Student: The target is a bacterial Dabb family protein: MITHIVFFKLVESSPEIVQAVQEMLLSMQGKIPQLLHLEVGVDLVKSDRSYDLALVTRFASLGDLQTYQLHPYHAETVVPFVKKIAKSSVTVDYENK

The starting binder is an antibody Fv, numbered sequentially along each chain: VH: QVQLVQSGAEVKKPGASVKVSCKAFGYTFTDYFLHWVRQAPGQGLEWVGWIMPFSGTTNYAQKFQGRVTMTRDTSISTAYMELSRLRSDDTAVYYCAREDFLDEDRPLEDYWGQGTMVTVSS VL: DIQMTQSPSSVSASVGDRVTIACRASQSEYIILNWYQQRPGKAPQLLIYAASNLKSGVPSRFSGSGSGTDFTLTINSLQPEDFATYYCQQDYVLRWTFGGGTKLEIK

The predicted pose of the binder on its target:
């Protein structure tokens, strides 16, 4: 089991934009067969080190993670949307034992 | 083929409300944001706001905050813009336009409705 | 709010002329600068996106340039069909702001 986590920092973090990002990411539910777990959280603490949203996803293998990344909905809808509104993102990928 | 088809012209009195529709064809309605833009006769283009049809989330230009409401019905692939407490300076053509996100792998496409004339007169 | 300045507001020119239209964005980061053409009675049509990329089907006599806050649309060798109104548009995190427009009229 592979866990893929992404933190997003938005250009603007107004409630409407944060909600739109969360909803776009959640829209992947049921559209991408390799996506075994999908969680999208909105930061509550808002400290100097905080990002605005967290995406937590799980896959059966690194191969399935790659298939997810190349999936048409992810690559052609979700990623271009996020690129327009996020100023940065950071990622951690790890194996659950 | 992608197409946005808007409702017909409206004539309204000051103080009334108007609701313009924009029906989408040829693509998955819930995958793209829709913008509304207006243009008063002989004037420039003015952004009103956007709606995310998947969820109904909206964002409005400050000028219209409190008077505009954007909604949609995903079962008929239709977006709506309602403007309340109409004034004579709300007389304009109102357009819907699909957001086409910039993508390195394909050219940007540009899709606008044909426009809806709203006339506010006493 | 975000502001756009566009100049000139109108220009009178002849077929074959070279015309430039200037646009200044209110900020330099996280914006996408686009150019639209609008014929009378028609919806606007995208000409140039992200400052310098021609939309498919737009003639090569159209070009866009600029960076930061200052942008230019250039039309080389004007044709009869180019007499229209032109708008720059700033896209900032899905918020659109249009310039005041430039009406290009035949001399």
């Amino acid at each position: 089991m592979i866990t893929h986590i992404v933190f997003f920092k938005l250009v603007e973090s107004s409630p409407e934009i944060v909600q739109a990002v969360q909803e776009m990411l959640l829209s992947m539910q049921g559209k991408i067969p390799q996506l075994l777990h999908l969680e999208v959280g909105v930061d509550l603490v808002k400290s100097d080190r905080s990002y605005d949203l967290a995406l937590v996803t799980r896959f059966a293998s690194l191969g399935d993670l790659q298939t997810y990344q190349l999936h048409p909905y992810h690559a052609e809808t979700v990623v271009p949307f996020v690129k327009k509104i996020a100023k940065s993102s950071v990622t951690v990928d790890y194996e659950n034992k | 083929q992608v197409q946005l088809v808007q409702s017909g012209a409206e004539v309204k009195k000051p103080g009334a409300s108007v609701k313009v529709s924009c029906k989408a064809f040829g693509y998955t309605f819930t995958d793209y944001f829709l913008h509304w833009v207006r243009q008063a006769p002989g004037q420039g283009l003015e952004w009103v706001g956007w709606i995310m049809p998947f969820s109904g989330t909206t964002n409005y230009a400050q000028k219209f905050q409190g008077r505009v409401t954007m909604t949609r019905d995903t079962s008929i692939s239709t977006a709506y813009m309602e403007l309340s407490r109409l004034r004579s300076d709300d007389t304009a053509v109102y357009y819907c336009a699909r957001e086409d996100f910039l993508d390195e792998d394909r050219p940007l496409e540009d899709y606008w409705g044909q426009g809806t004339m709203v006339t506010v007169s006493s | 709010d975000i502001q756009m300045t566009q100049s000139p507001s109108s220009v009178s020119a002849s077929v074959g002329d070279r015309v430039t239209i200037a646009c200044r964005a209110s900020q330099s980061e996280y914006i996408i600068l686009n150019w639209y053409q609008q014929r009378p009675g028609k919806a606007p049509q995208l000409l140039i996106y992200a400052a310098s990329n021609l939309k498919s089907g737009v003639p090569s006599r159209f070009s866009g340039s600029g960076s930061g806050t200052d942008f230019t649309l250039t039309i080389n060798s004007l044709q009869p069909e180019d007499f229209a109104t032109y708008y720059c548009q700033q896209d900032y995190v899905l918020r659109w702001t249009f310039g005041g427009g430039t009406k290009l009229e035949i001399k």

How does it sit?

Tutor: Mostly against the target's helices. Heavy-chain Phe33, Met52 and Phe101 cover a nonpolar patch formed by target Ala20, Met24, Pro80 and Phe81. Light-chain loops reach target Val11, Ile17 and Ile85, while heavy-chain Glu99 and light-chain Asp91 form salt bridges with target Lys84. Every structure, gain, loss and tie here is computed rather than measured.

Student: Heavy-chain Phe54 rests on target Ser27. What happens to affinity with F54N?

Tutor: Predicted affinity falls sharply. Asn54 only grazes target Glu23 and Ser27, and a new salt bridge from heavy-chain Arg106 to target Glu76 doesn't compensate. The position probably needs nonpolar bulk.

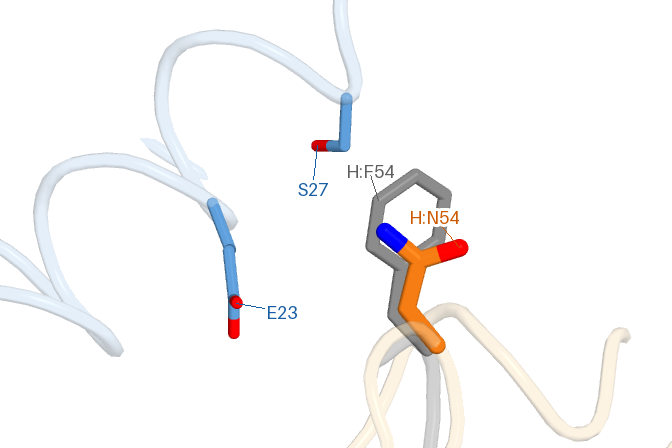
Heavy-chain F54N near target Glu23 and Ser27, with the old side chain gray, the new one orange and target residues blue. In every panel, a dashed line is a polar contact in that particular model; the text counts only contacts that most of the models share.

Student: Light-chain Val93 nestles against target Val11, Ile17 and Ile85. Is the V93A variant a tighter or looser binder?

Tutor: Looser, by prediction. Alanine merely skims the surface, apparently too short to fill that hydrophobic cluster.

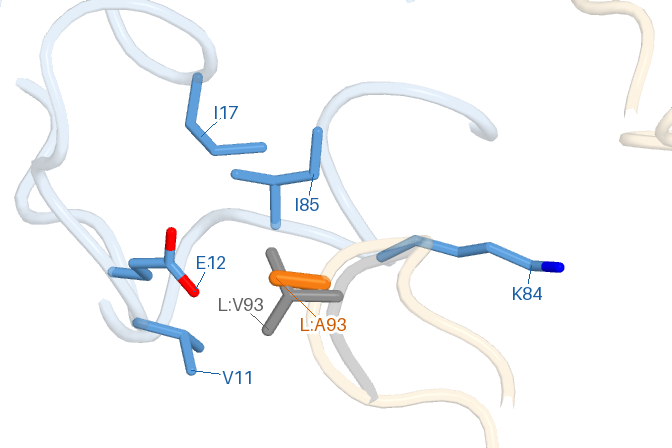
Light-chain V93A with target Val11, Ile17 and Ile85.

Student: Heavy-chain Met52 contacts target Ala20, Glu23 and Met24, while heavy-chain Thr58 brushes target Glu16. Is M52L/T58N likely to hurt?

Tutor: No, predicted binding stays about the same, so neither is kept. Leu52 retains target Ala20 and Met24, and Asn58 remains peripheral. Leucine seems an adequate nonpolar substitute in this pairing.

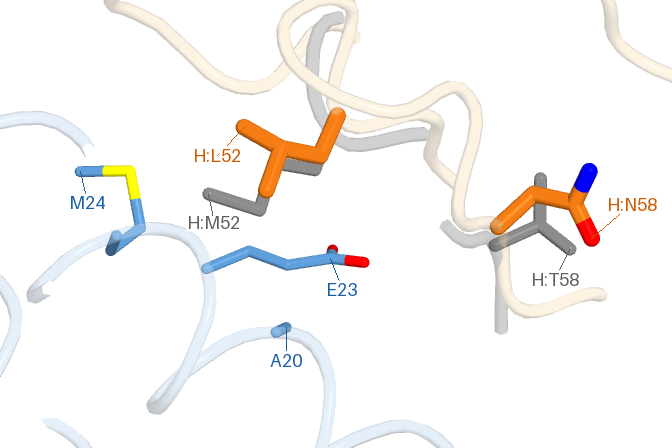
Heavy-chain M52L/T58N with target Ala20, Glu23 and Met24.

Student: Light-chain Tyr92 lies against target Val11. Would Y92K, together with heavy-chain F54N beside target Ser27, reinforce the interaction?

Tutor: No, it is predicted to be badly undermined, and the variant cannot be placed reliably. F54N was already damaging alone, so the lysine's share is unknown.

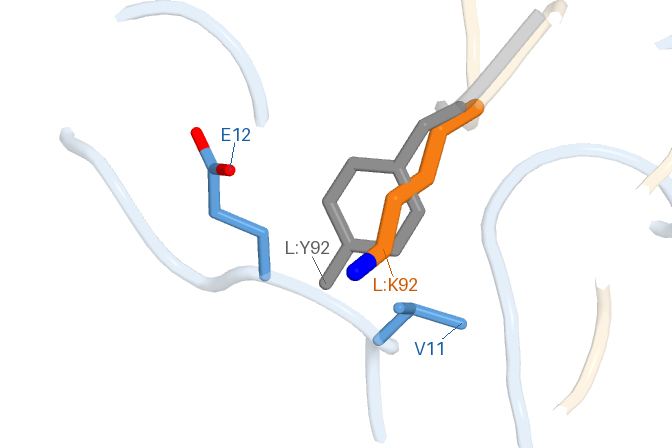
Light-chain Y92K laid onto the earlier design's pose, with target Val11 and Glu12.

Student: Heavy-chain Asp31 forms a salt bridge with target Lys31 and touches target Tyr73. What does D31L do to affinity?

Tutor: Computed affinity drops steeply, with no trustworthy arrangement to inspect. Leucine cannot pair with the lysine's charge, which may be the cause.

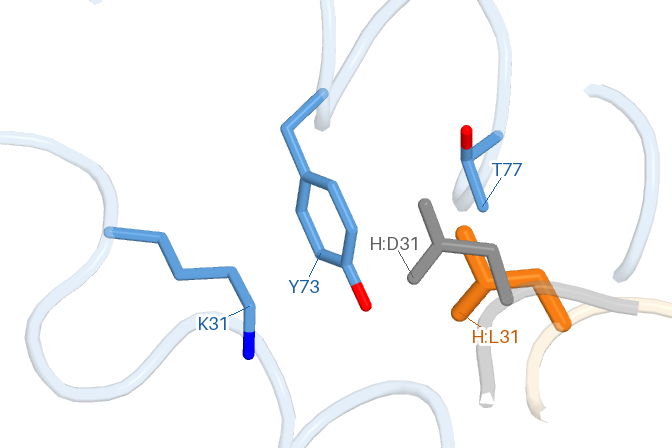
Heavy-chain D31L with target Lys31, Tyr73 and Thr77.

Student: Heavy-chain Phe101 presses on target Pro80, Phe81 and Lys84. Is F101L tighter or looser?

Tutor: It is modelled as looser. Leucine keeps target Pro80 and Phe81 but trades Lys84 for Thr77, and heavy-chain Phe33 loses target Ala20. The broad ring probably seats this patch better.

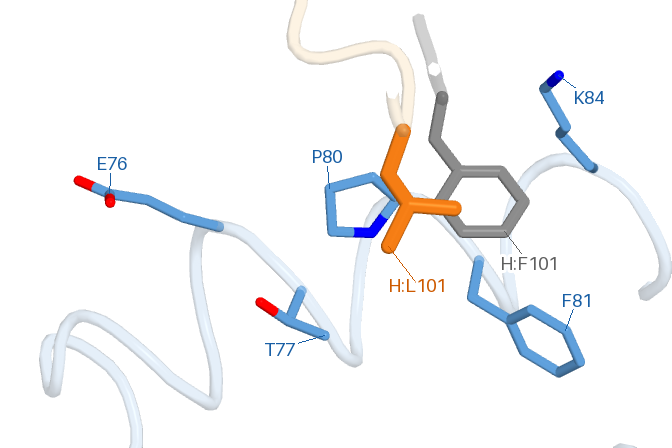
Heavy-chain F101L with target Thr77, Pro80, Phe81 and Lys84.

Student: Could you tell me whether heavy-chain E99D, shortening a partner of target Lys84, is likely to hurt?

Tutor: No, the predicted interaction is about unchanged. Aspartate preserves the salt bridge, suggesting that charge matters more than length. The starting design remains the current lead.

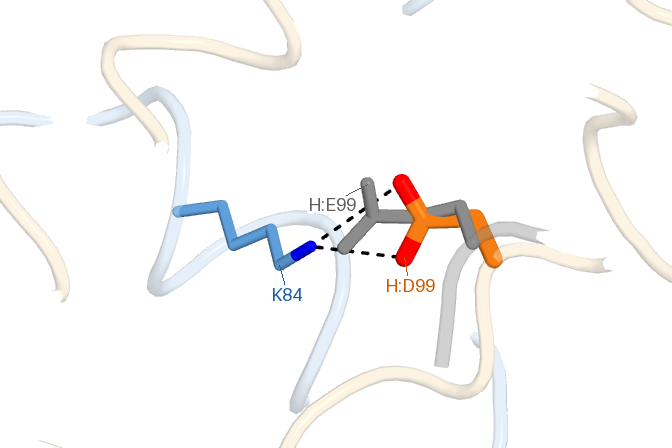
Heavy-chain E99D with target Lys84.

Student: Light-chain Leu94 also leans on target Lys84. Is L94V likely to reinforce binding?

Tutor: No, it is expected to weaken it. Valine touches target Phe81, Lys84 and Ile85, but heavy-chain Phe33 loses target Ala20. Perhaps the shorter side chain shifts how the antibody sits.

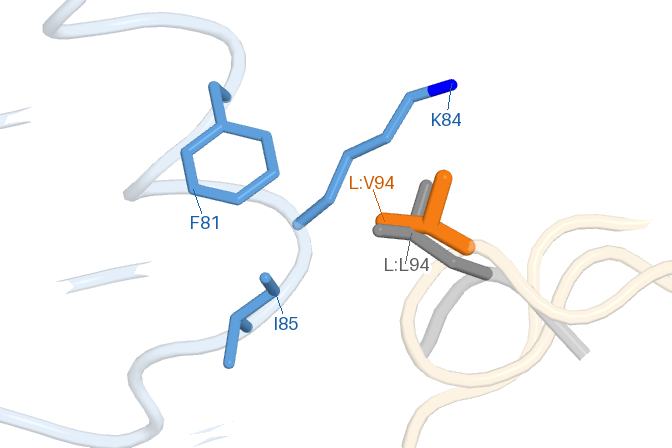
Light-chain L94V with target Phe81, Lys84 and Ile85.

Student: Heavy-chain Thr57 hydrogen-bonds to target Gln19 and Glu23. How does affinity respond to T57V?

Tutor: Predicted affinity rises, making this the current lead. Valine still rests on Gln19, and light-chain Leu94 gains target Phe81. Both hydrogen bonds vanish, as does one from heavy-chain Ser55 to target Glu23. Possibly those bonds barely repaid the cost of shedding water, so a similarly shaped nonpolar residue does better.

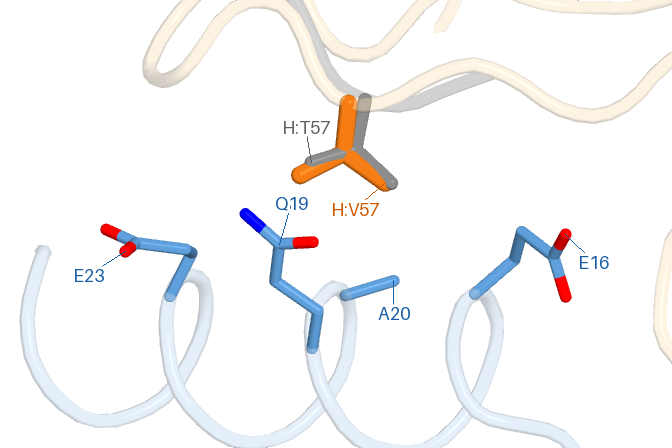
Heavy-chain T57V with target Gln19, Ala20 and Glu23.

Student: Light-chain Leu94 now meets target Phe81 and Lys84. Relative to the current lead, is L94M tighter or looser?

Tutor: Tighter in the predictions, and it is carried forward. Methionine has the same partners, while light-chain Val93 loses target Ile17, so the contacts don't explain the gain. Given valine's result, reach and flexibility may help.

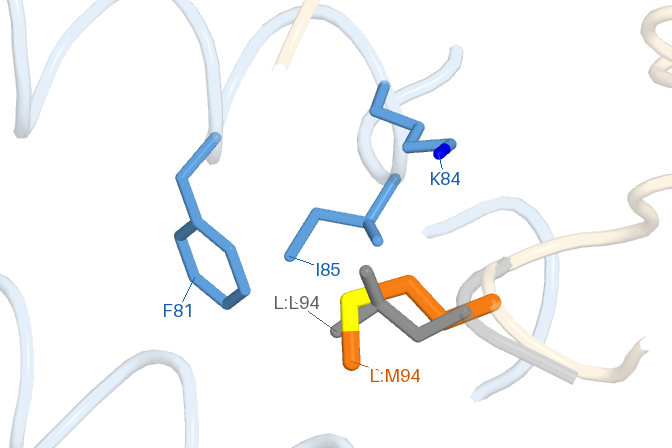
Light-chain L94M with target Phe81, Lys84 and Ile85.

Student: Heavy-chain Asp103 touches target Pro80. Would it hurt to combine D103Y with light-chain M94L, beside target Phe81 and Lys84?

Tutor: Yes, predicted binding suffers, so Asp103 and Met94 stay. Tyr103 spreads over target Ala75, Glu76 and Pro80, and Leu94 adds target Ile85. Undoing the helpful methionine could account for the loss, leaving tyrosine's own effect unresolved.

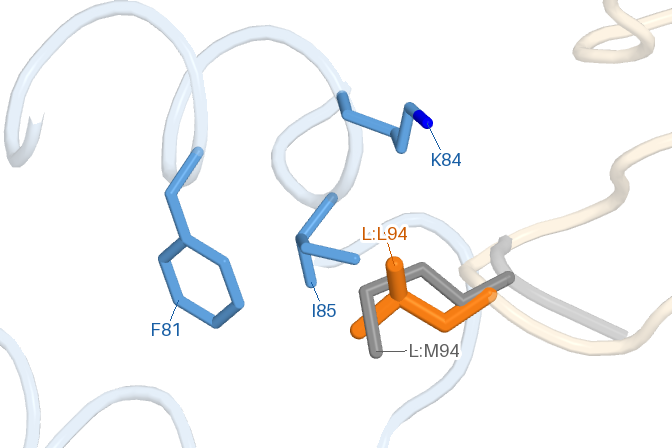
Light-chain M94L with target Phe81, Lys84 and Ile85.

Student: Heavy-chain Phe54 still sits on target Ser27, and heavy-chain Arg106 hardly reaches target Glu76. What happens with F54I/R106K?

Tutor: Computed affinity rises, and both join the current lead. Ile54 lightly brushes target Ser27, Lys31 and Tyr73, while Lys106 stays marginal. Heavy-chain Asn59 gains target Glu16, and heavy-chain Asp31 loses target Tyr73. Isoleucine may supply the nonpolar bulk asparagine lacked, but neither mutation can be credited alone.

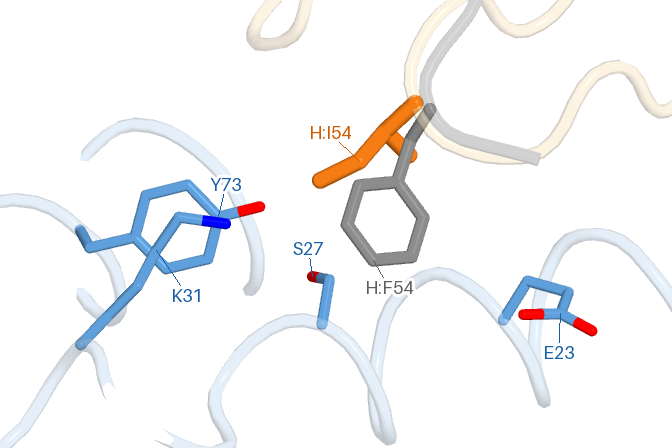
Heavy-chain F54I with target Ser27, Lys31 and Tyr73.

Student: Heavy-chain Phe33 lies against target Ala20 and Phe81. Does F33Y bind more tightly or more loosely?

Tutor: Far more loosely, by prediction, and no dependable complex emerges. The added hydroxyl may crowd this nonpolar patch or be buried without a partner.

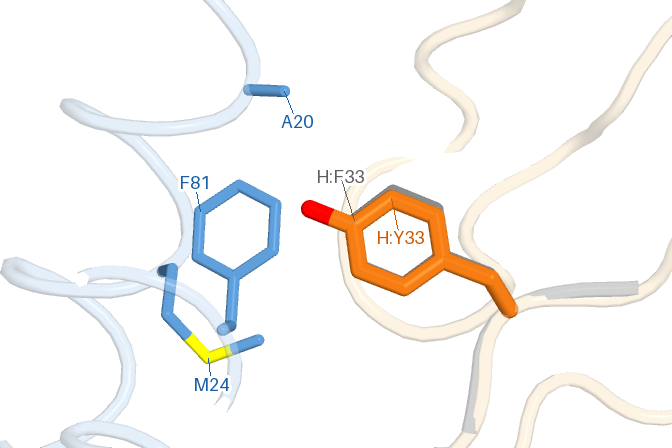
Heavy-chain F33Y laid onto the earlier design's pose, with target Ala20, Met24 and Phe81.

Student: Heavy-chain Pro53 has no consistent contact with the target. Is P53L likely to hurt?

Tutor: No, it is predicted to help, and it is kept. Leucine makes no lasting contact either, so the interface offers no explanation. Replacing proline might let the loop position its neighbors better.

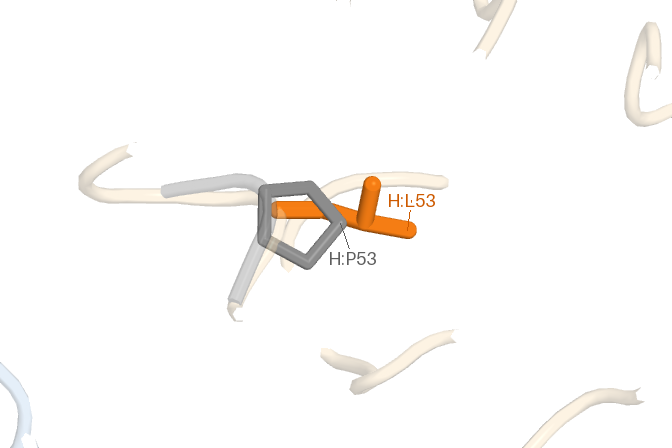
Heavy-chain P53L, with no target residue close enough to draw.

Student: In the current lead, heavy-chain Phe33 spans target Ala20, Met24 and Phe81. Would F33I reinforce the interaction?

Tutor: No, the modelled interaction is much weaker. Isoleucine holds only Phe81, and gains elsewhere, including a backbone hydrogen bond between heavy-chain Asp31 and target Thr77, don't make up for it. Taken with tyrosine's result, this suggests the site needs a flat, wholly nonpolar ring.

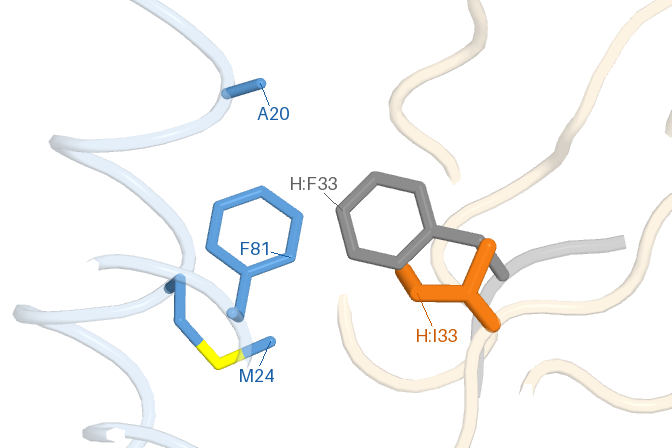
Heavy-chain F33I with target Ala20, Met24 and Phe81.

Student: Heavy-chain Trp50 just grazes target Glu16, Ile17 and Ala20. What happens to affinity with W50Y?

Tutor: Predicted affinity falls a long way. Tyr50 still skims Ile17 and Ala20, but heavy-chain Phe33 and Asn59 lose target Ala20 and Glu16 respectively, and heavy-chain Asp103 approaches the like-charged target Glu76. Tryptophan probably braces the residues that make the contacts.

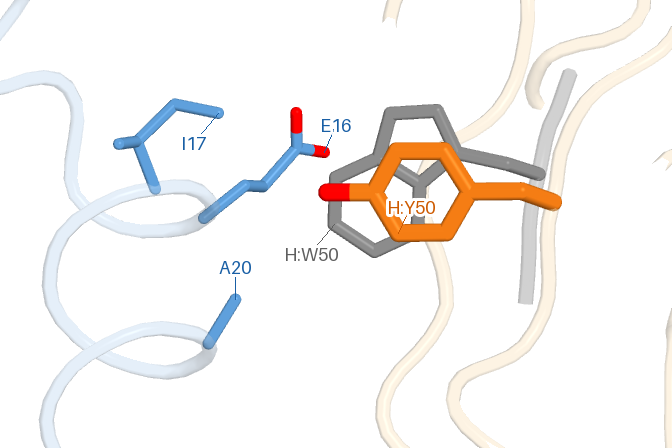
Heavy-chain W50Y with target Glu16, Ile17 and Ala20.

Student: Which design comes out best overall?

Tutor: The one carrying heavy-chain P53L/F54I/T57V/R106K and light-chain L94M. Its interface is confidently modelled, and its predicted binding is far better than the starting design's: VH: QVQLVQSGAEVKKPGASVKVSCKAFGYTFTDYFLHWVRQAPGQGLEWVGWIMLISGVTNYAQKFQGRVTMTRDTSISTAYMELSRLRSDDTAVYYCAREDFLDEDKPLEDYWGQGTMVTVSS VL: DIQMTQSPSSVSASVGDRVTIACRASQSEYIILNWYQQRPGKAPQLLIYAASNLKSGVPSRFSGSGSGTDFTLTINSLQPEDFATYYCQQDYVMRWTFGGGTKLEIK

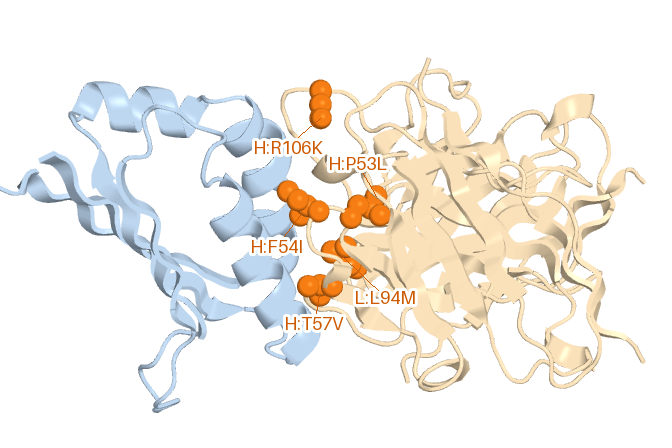
The whole final complex, with the target pale blue, the binder pale orange and side chains that differ from the start as orange spheres.

Student: So what does this target want from a binder?

Tutor: The predictions favor a nonpolar core. That means phenylalanine at heavy-chain 33 and 101, over target Ala20, Met24, Pro80 and Phe81, with methionine or perhaps leucine at heavy-chain 52. Light-chain Val93 fills the space by target Val11, Ile17 and Ile85, and light-chain Met94 lies along target Phe81 and Lys84. That lysine keeps acidic partners at heavy-chain 99 and light-chain 91.

Around the core, they favor heavy-chain Trp50, Leu53 and Val57, and probably a nonpolar residue at 54. They argue against shrinking light-chain 93 or 94, replacing the core phenylalanines, or putting leucine at heavy-chain 31 or asparagine at heavy-chain 54. They also warn against treating a residue as expendable just because it scarcely touches the target.